# Reviewing a minibinder against a Fido domain-containing protein

The target is a Fido domain-containing protein. Its binding site is mostly helical, with adjoining loops, and mixes hydrophobic side chains with polar and charged groups.

Target sequence: MIIRLTCEAVIAINESVTGPDHGLDSRDLLESAVGEPFQTWGGDDFHPTLVEKAAVLLRGIASNHPFRDGNKRTSWLSCVNFLALNESPLDRAKIDPILAGHMVLNVVKGEISYQDVAVWLAEHLQ

The starting design is an 85-residue minibinder that meets this site through helix 1, helix 4 and its C-terminal tail.

Starting sequence: MSAEEEFLKIMRKLKKMSNEEAVEFMKKEFPEYAKKIDEAAEYVRKKKGKVSEKELKEMLLQLLSVIYGKYLVEYYKPILEELGD

This is the structural model for those sequences.
Amino acid sequence: MIIRLTCEAVIAINESVTGPDHGLDSRDLLESAVGEPFQTWGGDDFHPTLVEKAAVLLRGIASNHPFRDGNKRTSWLSCVNFLALNESPLDRAKIDPILAGHMVLNVVKGEISYQDVAVWLAEHLQ
Amino acid sequence: MSAEEEFLKIMRKLKKMSNEEAVEFMKKEFPEYAKKIDEAAEYVRKKKGKVSEKELKEMLLQLLSVIYGKYLVEYYKPILEELGD
């Protein structure tokens, strides 16, 4: 069974990157981003694999912009945290920070798909 | 030991513990969070209907995720700097 991050956990992550002046602009947008990985169609998972769920989570937070600030940083840390909670942590040693930053920006811009992000995540697991 | 390795080690221990053991373990490991841990345990105990050991364990795992998130900021700092926002 896959363990979800709660909206409250994501809010706490955003506070960690933005400090005491953090702001949640839209709880509805946050709920949408946190819920999307677990959407079903007729009882079947829309995003069946762990890395697909993580990729959808990352894109959703970064693209929906639920926070006043730190949406991309929060999306990254939420994705990392979600994978670690489900015993599939990323291997930091495999990750080039510049390329990781480009990957997040490109999925937000629509230049790569969330499936491309999922492949990237799978390649960077421990 | 990386922050992720420490998180995984603690998480696996929590999954094997009873709720009573998990509360005491978390308070010992993270004494600065003892009040929040006690609040989570009290919240679950007060819930009407069937008390779920799974629910308290999930709340403790979420708290661990929040605690771990603070360490992740430093661990992933170069990536966070690239993202900037």

All structures and outcomes here are computed, not measured, and real binding may differ. Each variant is made from and compared with the working design, meaning the best design so far.

## 1. K15N/D85N

Put simply, K15N/D85N is predicted to make the binder hold the target less tightly. In binder helix 1, Asn15 loses the salt bridge that lysine makes with target Glu87. In the tail, Asn85 still hydrogen-bonds to target Lys72 and Arg73 but gives up the Arg73 salt bridge and contact with Gly70 and Asn71. Lost charge pairing is a likely cause, though neither mutation is isolated. Both are dropped.

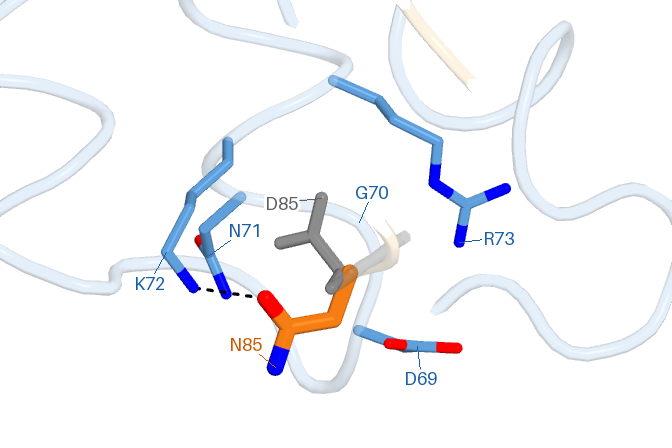
D85N, with the old side chain in gray, the new one in orange, and target residues Asp69 through Arg73 in blue. Only one of the repeated predictions is pictured each time, with dashes for its possible hydrogen bonds; only those that persist from model to model count as bonds in the text.

## 2. Q62L/Y76D

When binding is modelled for Q62L/Y76D, the pair neither helps nor hurts. In binder helix 4, Leu62 trades hydrogen bonds to the backbone of target Arg4 and Thr6 for contact with Leu5. Farther along, binder Tyr76 lies against target Trp76, Leu77, Val80 and Arg92, whereas aspartate hydrogen-bonds to that tryptophan and forms a salt bridge with Arg92. These polar links may offset the lost ring. The working design stays unchanged.

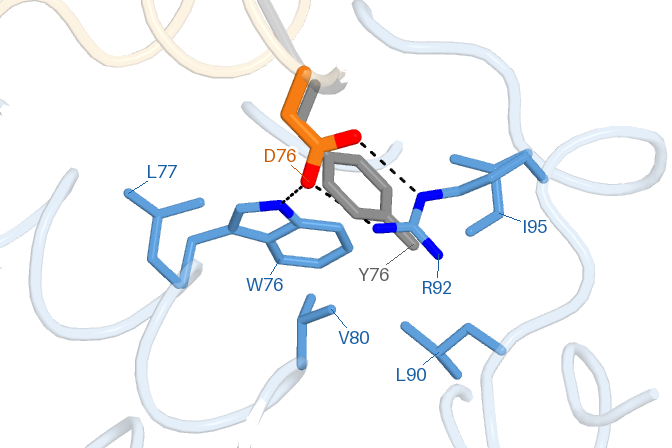
Y76D beside target Trp76, Leu77, Val80 and Arg92.

## 3. F7I/E82S

The F7I/E82S variant is classed as neutral for predicted affinity. Binder Phe7, in helix 1, rests against target Ala84 and Leu85, while isoleucine finds no lasting partner. Ser82, in helix 4, loses glutamate's contact with target Ile98. Binder Tyr68 now reaches target Ala84, which may partly compensate. Neither mutation is kept.

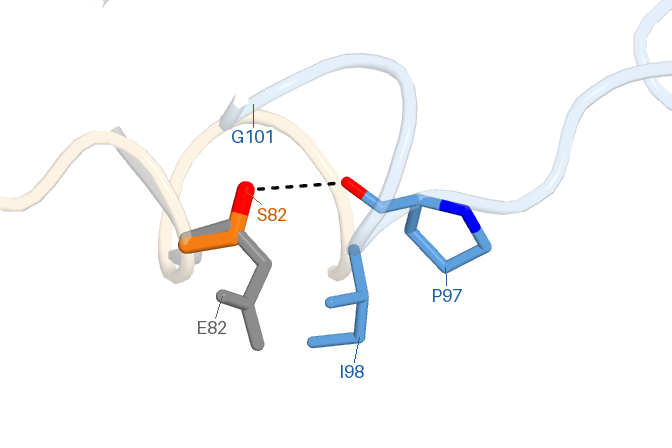
E82S near target Pro97, Ile98 and Gly101.

## 4. S65G/E82H

Consider S65G/E82H: relative to the working design, predicted affinity is lowered. Binder Gly65 keeps a backbone hydrogen bond to target Asn81 but loses the one from serine's side chain. His82 adds target Pro97 to the existing Ile98 contact. Glycine may destabilize helix 4, although its effect cannot be separated from histidine's. The pair is set aside.

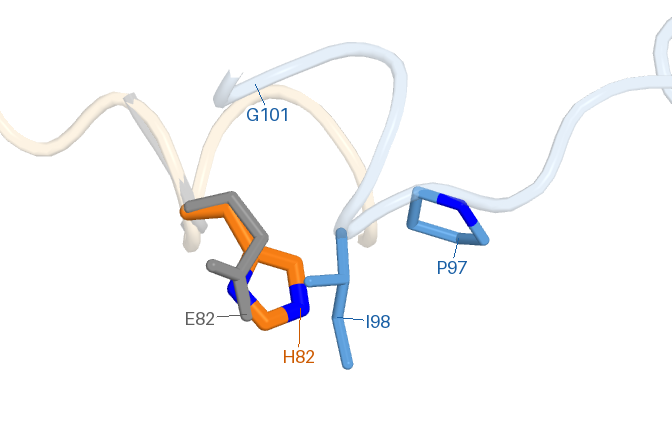
E82H near target Pro97, Ile98 and Gly101.

## 5. Y76I

Y76I is predicted to make the binder stick far less tightly. Binder Ile76 still touches target Trp76 but no longer reaches Leu77, Val80 or Arg92. Since aspartate is tolerated here in variant 2, size alone seems an incomplete explanation. Isoleucine may suffer because it offers neither tyrosine's broad surface nor aspartate's polar links. Tyrosine stays.

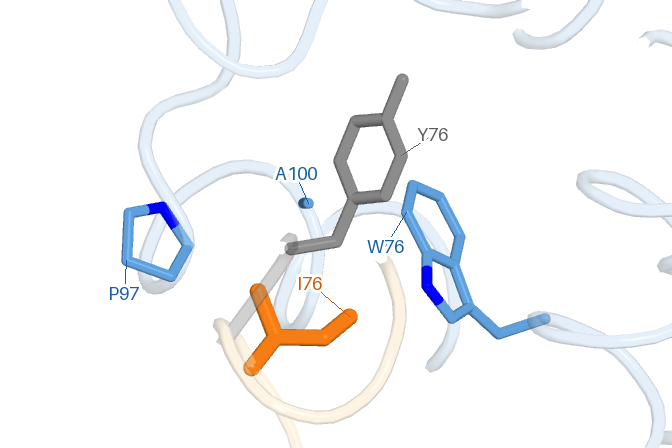
Y76I near target Trp76, Pro97 and Ala100, with the old binder laid onto the new pose.

## 6. Q62L

Evaluated alone, Q62L neither helps nor hurts computed binding. As in variant 2, the binder exchanges hydrogen bonds to the backbone of target Arg4 and Thr6 for nonpolar contact with Leu5. The exchange appears roughly even, suggesting that those hydrogen bonds are replaceable. The working design keeps glutamine.

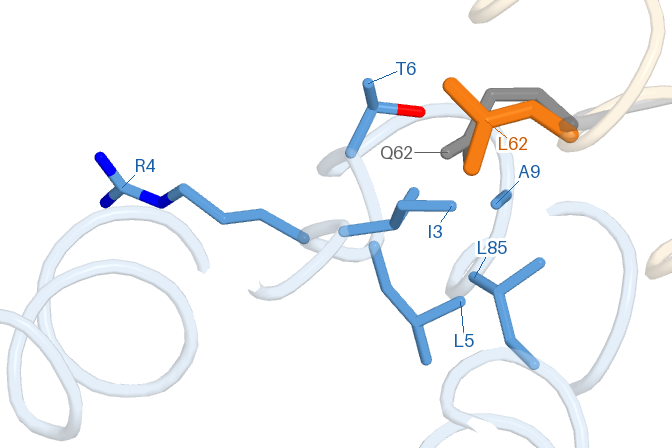
Q62L beside target Arg4, Leu5 and Thr6.

## 7. E82M

For E82M, the predicted classification is affinity-neutral. The binder's methionine lies against target Gly101 and His102 instead of Ile98. Together with the serine in variant 3, this suggests that position 82 needs neither a negative charge nor that particular contact. The mutation is not adopted.

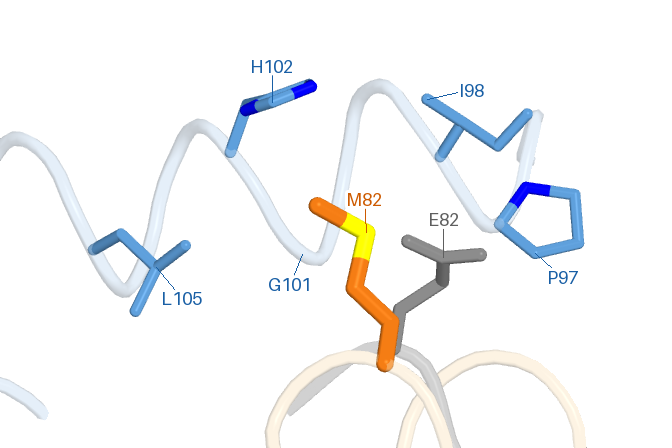
E82M with target Ile98, Gly101 and His102.

## 8. F7Y/L61V/L80F

Consider F7Y/L61V/L80F: predicted affinity falls far below that of the working design. Binder Tyr7 keeps target Ala84 but loses Leu85, which Val61 in helix 4 now touches. Later in that helix, Phe80 adds target Trp76 to leucine's contacts with Arg73 and Leu77. These modest changes do not explain so large a drop, and no single mutation can be blamed. All are discarded.

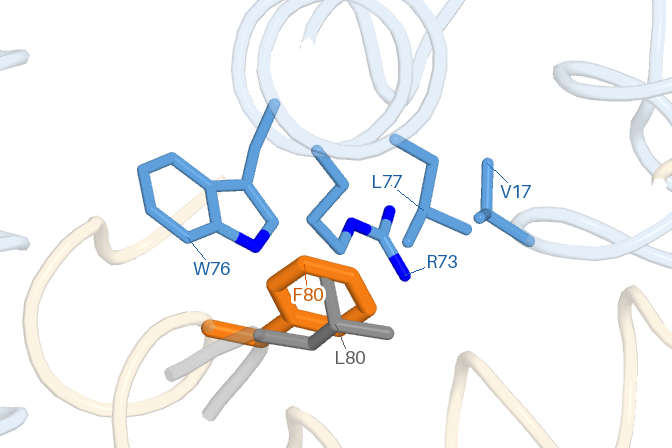
L80F among target Val17, Arg73, Trp76 and Leu77.

## 9. E4D/I79V/L83I

Put simply, E4D/I79V/L83I is expected to make the binder stick more tightly. In helix 1, Asp4 hydrogen-bonds to target Gln126, which glutamate only grazes. In helix 4, Val79 retains target Trp76, Pro97 and Ala100, while target Ile95 passes to binder Tyr76. Binder Ile83 keeps target Lys72, Arg73, Trp76 and Val104 but leaves Gly101.

The gain could come from the new hydrogen bond or a better fit of branched side chains around the target's tryptophan. All three mutations enter the working design, their separate contributions unknown.

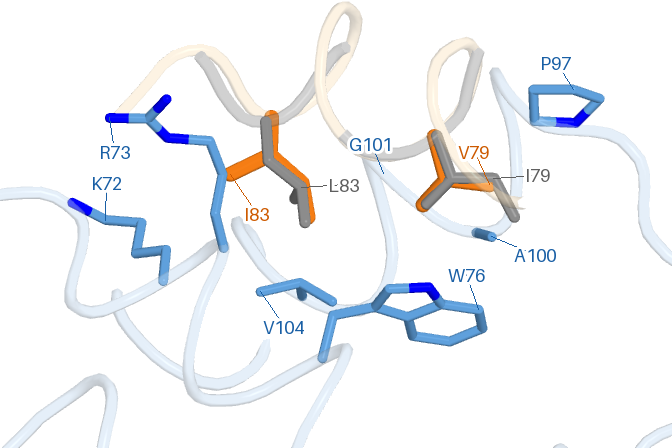
L83I and I79V with target Lys72, Arg73, Trp76, Pro97, Ala100 and Val104.

## 10. V79W

In the binding prediction for V79W, the mutation hurts. Binder Trp79 reaches target Arg73, Ile98 and Gly101 but loses Ala100, and binder Tyr76 loses target Val80 and Ile95. The bulky ring probably disturbs neighboring packing, so its wider reach need not mean a better fit. Valine stays.

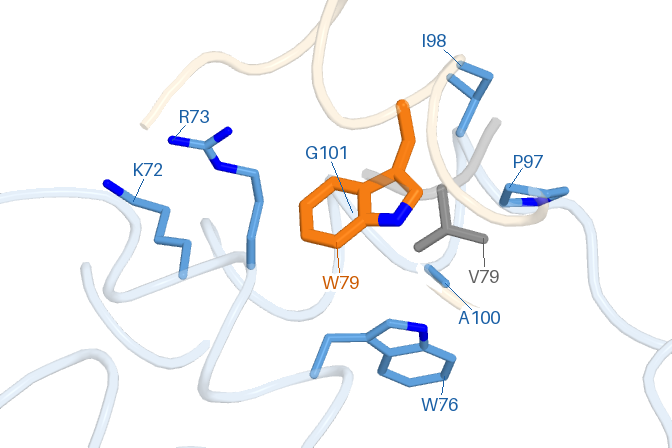
V79W among target Arg73, Trp76, Pro97, Ile98 and Ala100.

## 11. I83Q

The I83Q variant is predicted to be affinity-reducing. Binder Gln83 keeps target Lys72 and Val104 and hydrogen-bonds to the Arg73 backbone, but loses contact with target Trp76. A polar amide seems a poor substitute for hydrocarbon against that aromatic ring, even with the added hydrogen bond. Isoleucine is retained.

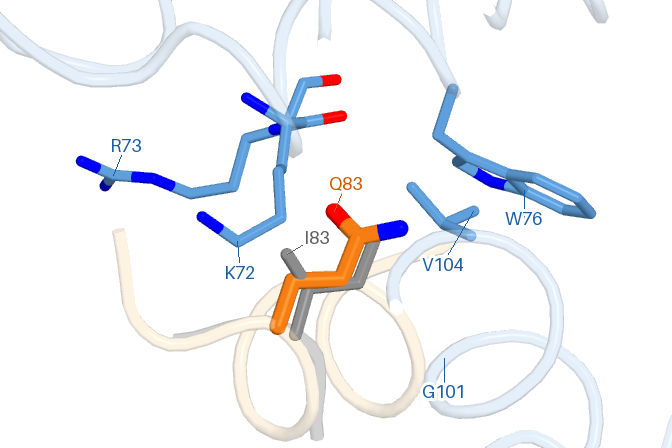
I83Q with target Lys72, Arg73, Trp76 and Val104.

## 12. Y76W/I83D

With Y76W/I83D, computed affinity is sharply lowered relative to the working design. The binder's new tryptophan keeps tyrosine's partners and adds target Leu77. Binder Asp83 leaves target Trp76 and Val104 for hydrogen bonds to the backbone of Gly70 through Lys72 and a salt bridge with Lys72, coming close to the target's negatively charged Asp69. Lost hydrophobic contact and charge repulsion are plausible causes, but the tryptophan may also contribute. Neither mutation is kept.

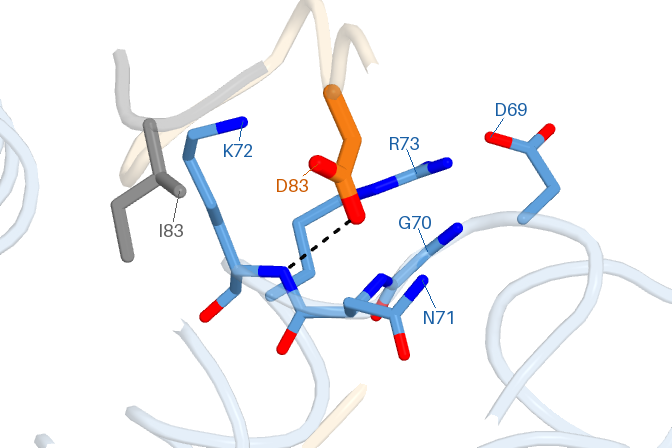
I83D near target Asp69 through Arg73, with the old binder laid onto the new pose.

## 13. V73I

Put simply, V73I tightens the binder's predicted hold on the target. Binder Val73, in helix 4, touches target Ser16, and isoleucine extends that contact to Val17. Its extra carbon probably covers more nonpolar surface, while the other contacts stay as they are. V73I joins the working design.

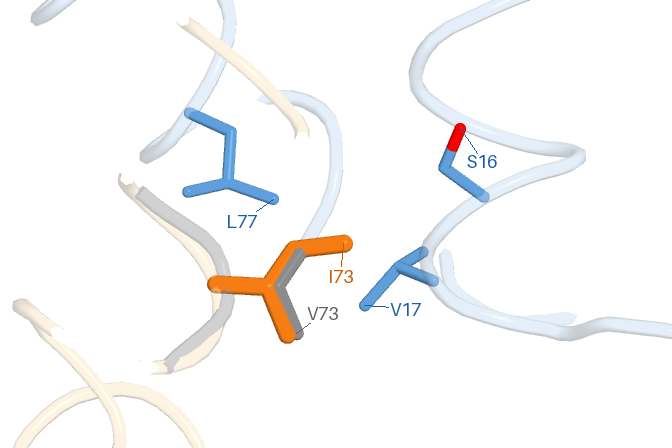
V73I beside target Ser16, Val17 and Leu77.

## 14. Q62N

Binding is modelled for Q62N, which neither helps nor hurts. The binder's shorter amide preserves hydrogen bonds to target Arg4 and Thr6 and also touches Leu5 and Ala9. Asparagine appears to do much the same job as glutamine, which remains in the working design.

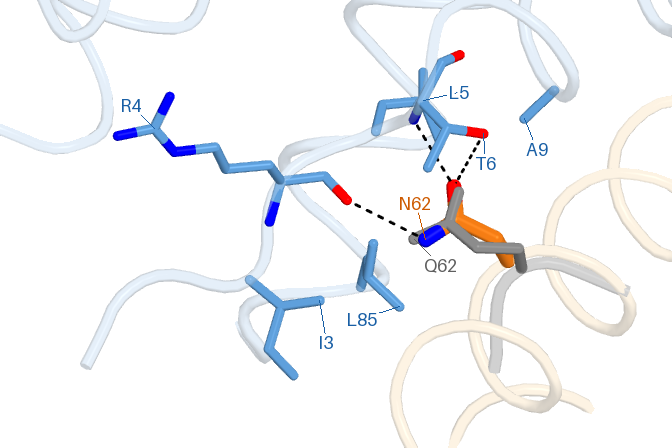
Q62N with target Arg4, Leu5, Thr6 and Ala9.

## 15. F7A/Q62N/S65A

The prediction classes F7A/Q62N/S65A as affinity-reducing. Binder Ala7 loses the ring's contact with target Ala84. Asn62 keeps its bonds to the target backbone but loses the side-chain bond to target Thr6, and binder Ala65 makes a backbone hydrogen bond to target Asn81. Q62N alone is neutral, so removing phenylalanine is a reasonable suspect, though the tolerated isoleucine in variant 3 leaves doubt. The set is dropped.

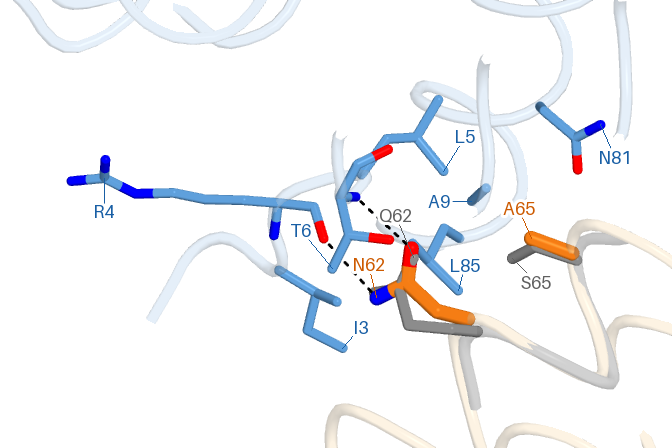
Q62N and S65A with target Arg4, Leu5, Thr6 and Asn81.

## 16. R12K/Q62G/P78Q

Consider R12K/Q62G/P78Q: against the working design, expected affinity is lower. In helix 1, Lys12 touches target Glu87 without arginine's salt bridge. In helix 4, Gly62 has no persistent target contact, while Gln78 meets target Pro97 just as proline does. The lost salt bridge, the unreplaced contacts at position 62 or glycine's flexibility could each matter. None of the mutations carries forward.

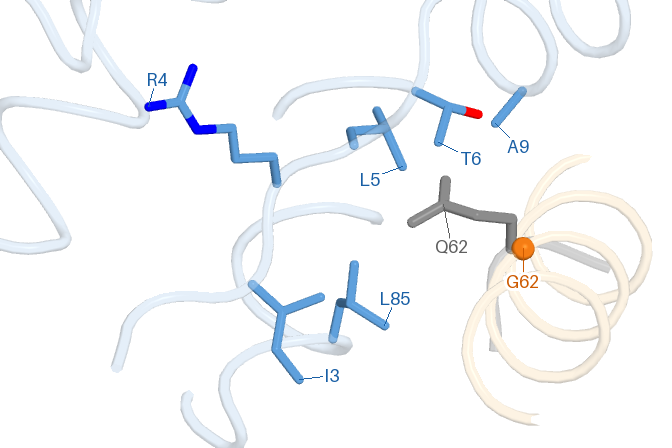
Q62G near target Arg4, Leu5 and Thr6.

## 17. Q62H

Q62H is predicted to loosen the binder's hold on the target. Binder His62 hydrogen-bonds to target Thr6 and touches Glu8 and Ala9, but loses the bonds to the Arg4 and Thr6 backbone. Leucine also loses those bonds, yet gains target Leu5, so histidine may lack an equally useful replacement. Glutamine stays.

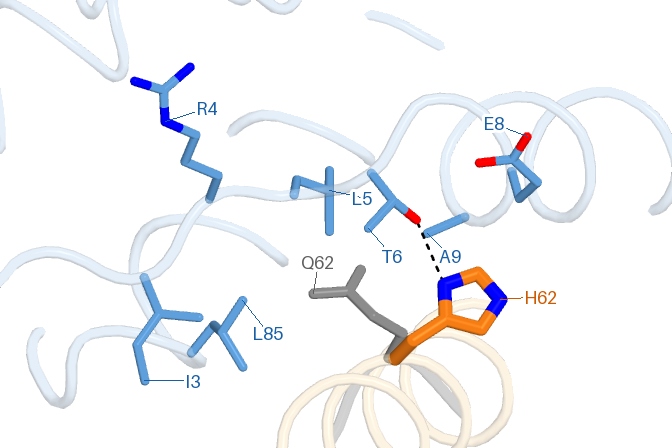
Q62H with target Arg4, Thr6, Glu8 and Ala9.

## 18. S65A/L72Y

When S65A/L72Y is evaluated, the pair helps predicted binding. In binder helix 4, Tyr72 keeps leucine's contacts with target Val80 and Asn81 and adds Ala84, which binder Tyr68 releases. Position 65 only skims the target before and after. Elsewhere, binder Asp4, Phe7 and Leu80 gain target Pro89, Leu85 and Trp76, respectively. Broader aromatic coverage and alanine's preference for helices may both contribute. Both mutations enter the working design.

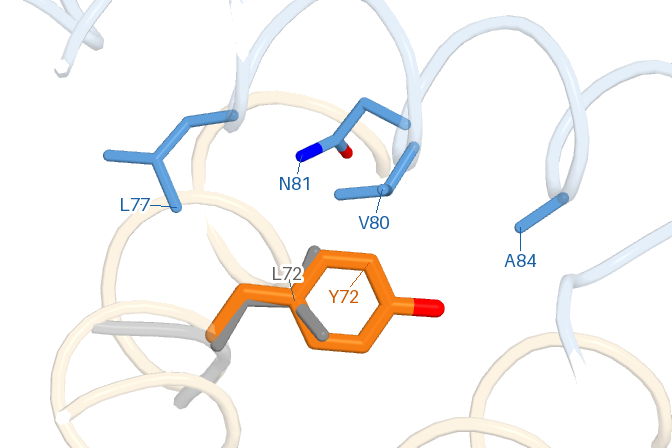
L72Y beside target Leu77, Val80, Asn81 and Ala84.

## 19. M11W/R12L

The M11W/R12L variant is predicted to be strongly affinity-reducing. In binder helix 1, Trp11 meets target Ile3 instead of Leu85, and Leu12 cannot form the salt bridge with target Glu87. Binder Asp4 also loses its hydrogen bond to target Gln126, and binder Leu8 leaves target Pro89. Added bulk and lost charge may together unseat this helix. Both mutations are rejected.

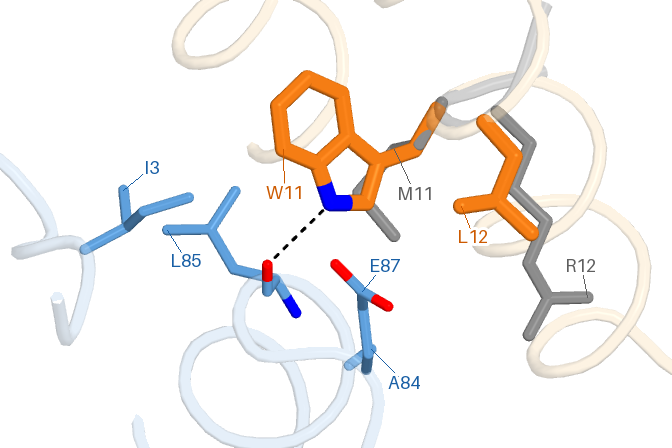
M11W and R12L with target Ile3, Ala84, Leu85 and Glu87.

## The final design

The best design is variant 18, which carries E4D/S65A/L72Y/V73I/I79V/L83I. It is predicted to bind far better than the starting design, and its interface is modelled with confidence.

Final sequence: MSADEEFLKIMRKLKKMSNEEAVEFMKKEFPEYAKKIDEAAEYVRKKKGKVSEKELKEMLLQLLAVIYGKYYIEYYKPVLEEIGD

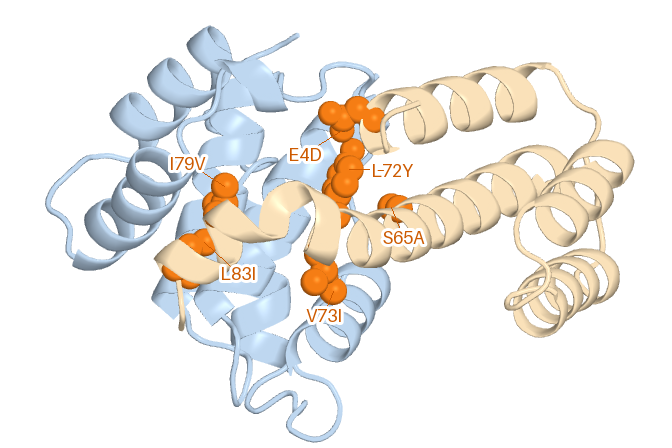
The final complex, with the target in pale blue, the binder in pale orange, and side chains that differ from the start as orange spheres.

## What this target wants from a binder

The predictions favor closely fitted hydrophobic side chains along binder helix 4. Tyr76, Val79, Leu80 and Ile83 of the binder gather around target Trp76. Position 79 suits a compact side chain and position 83 a branched nonpolar one. Position 76 suits tyrosine, although aspartate paired with target Arg92 appears tolerated. Binder Ile73, reaching target Val17, is the only gain traced to a single mutation. Ala65 and Tyr72 are favored as a pair, and Asp4, Val79 and Ile83 as a group.

Around this core, the predictions favor keeping binder Arg12 and Lys15 opposite target Glu87, binder Phe7 and Met11 against target Leu85, and binder Asp85 at the backbone of target Gly70 through Arg73, though this evidence comes from combined mutations. Binder position 62 accepts glutamine, asparagine or leucine, and position 82 tolerates losing its charge.

The predictions argue against isoleucine at binder position 76, tryptophan at 79, glutamine at 83 and histidine at 62. With less certainty, they also disfavor aspartate at 83, aromatic bulk at 11 or 80, glycine within helix 4, and removing the salt bridges to target Glu87.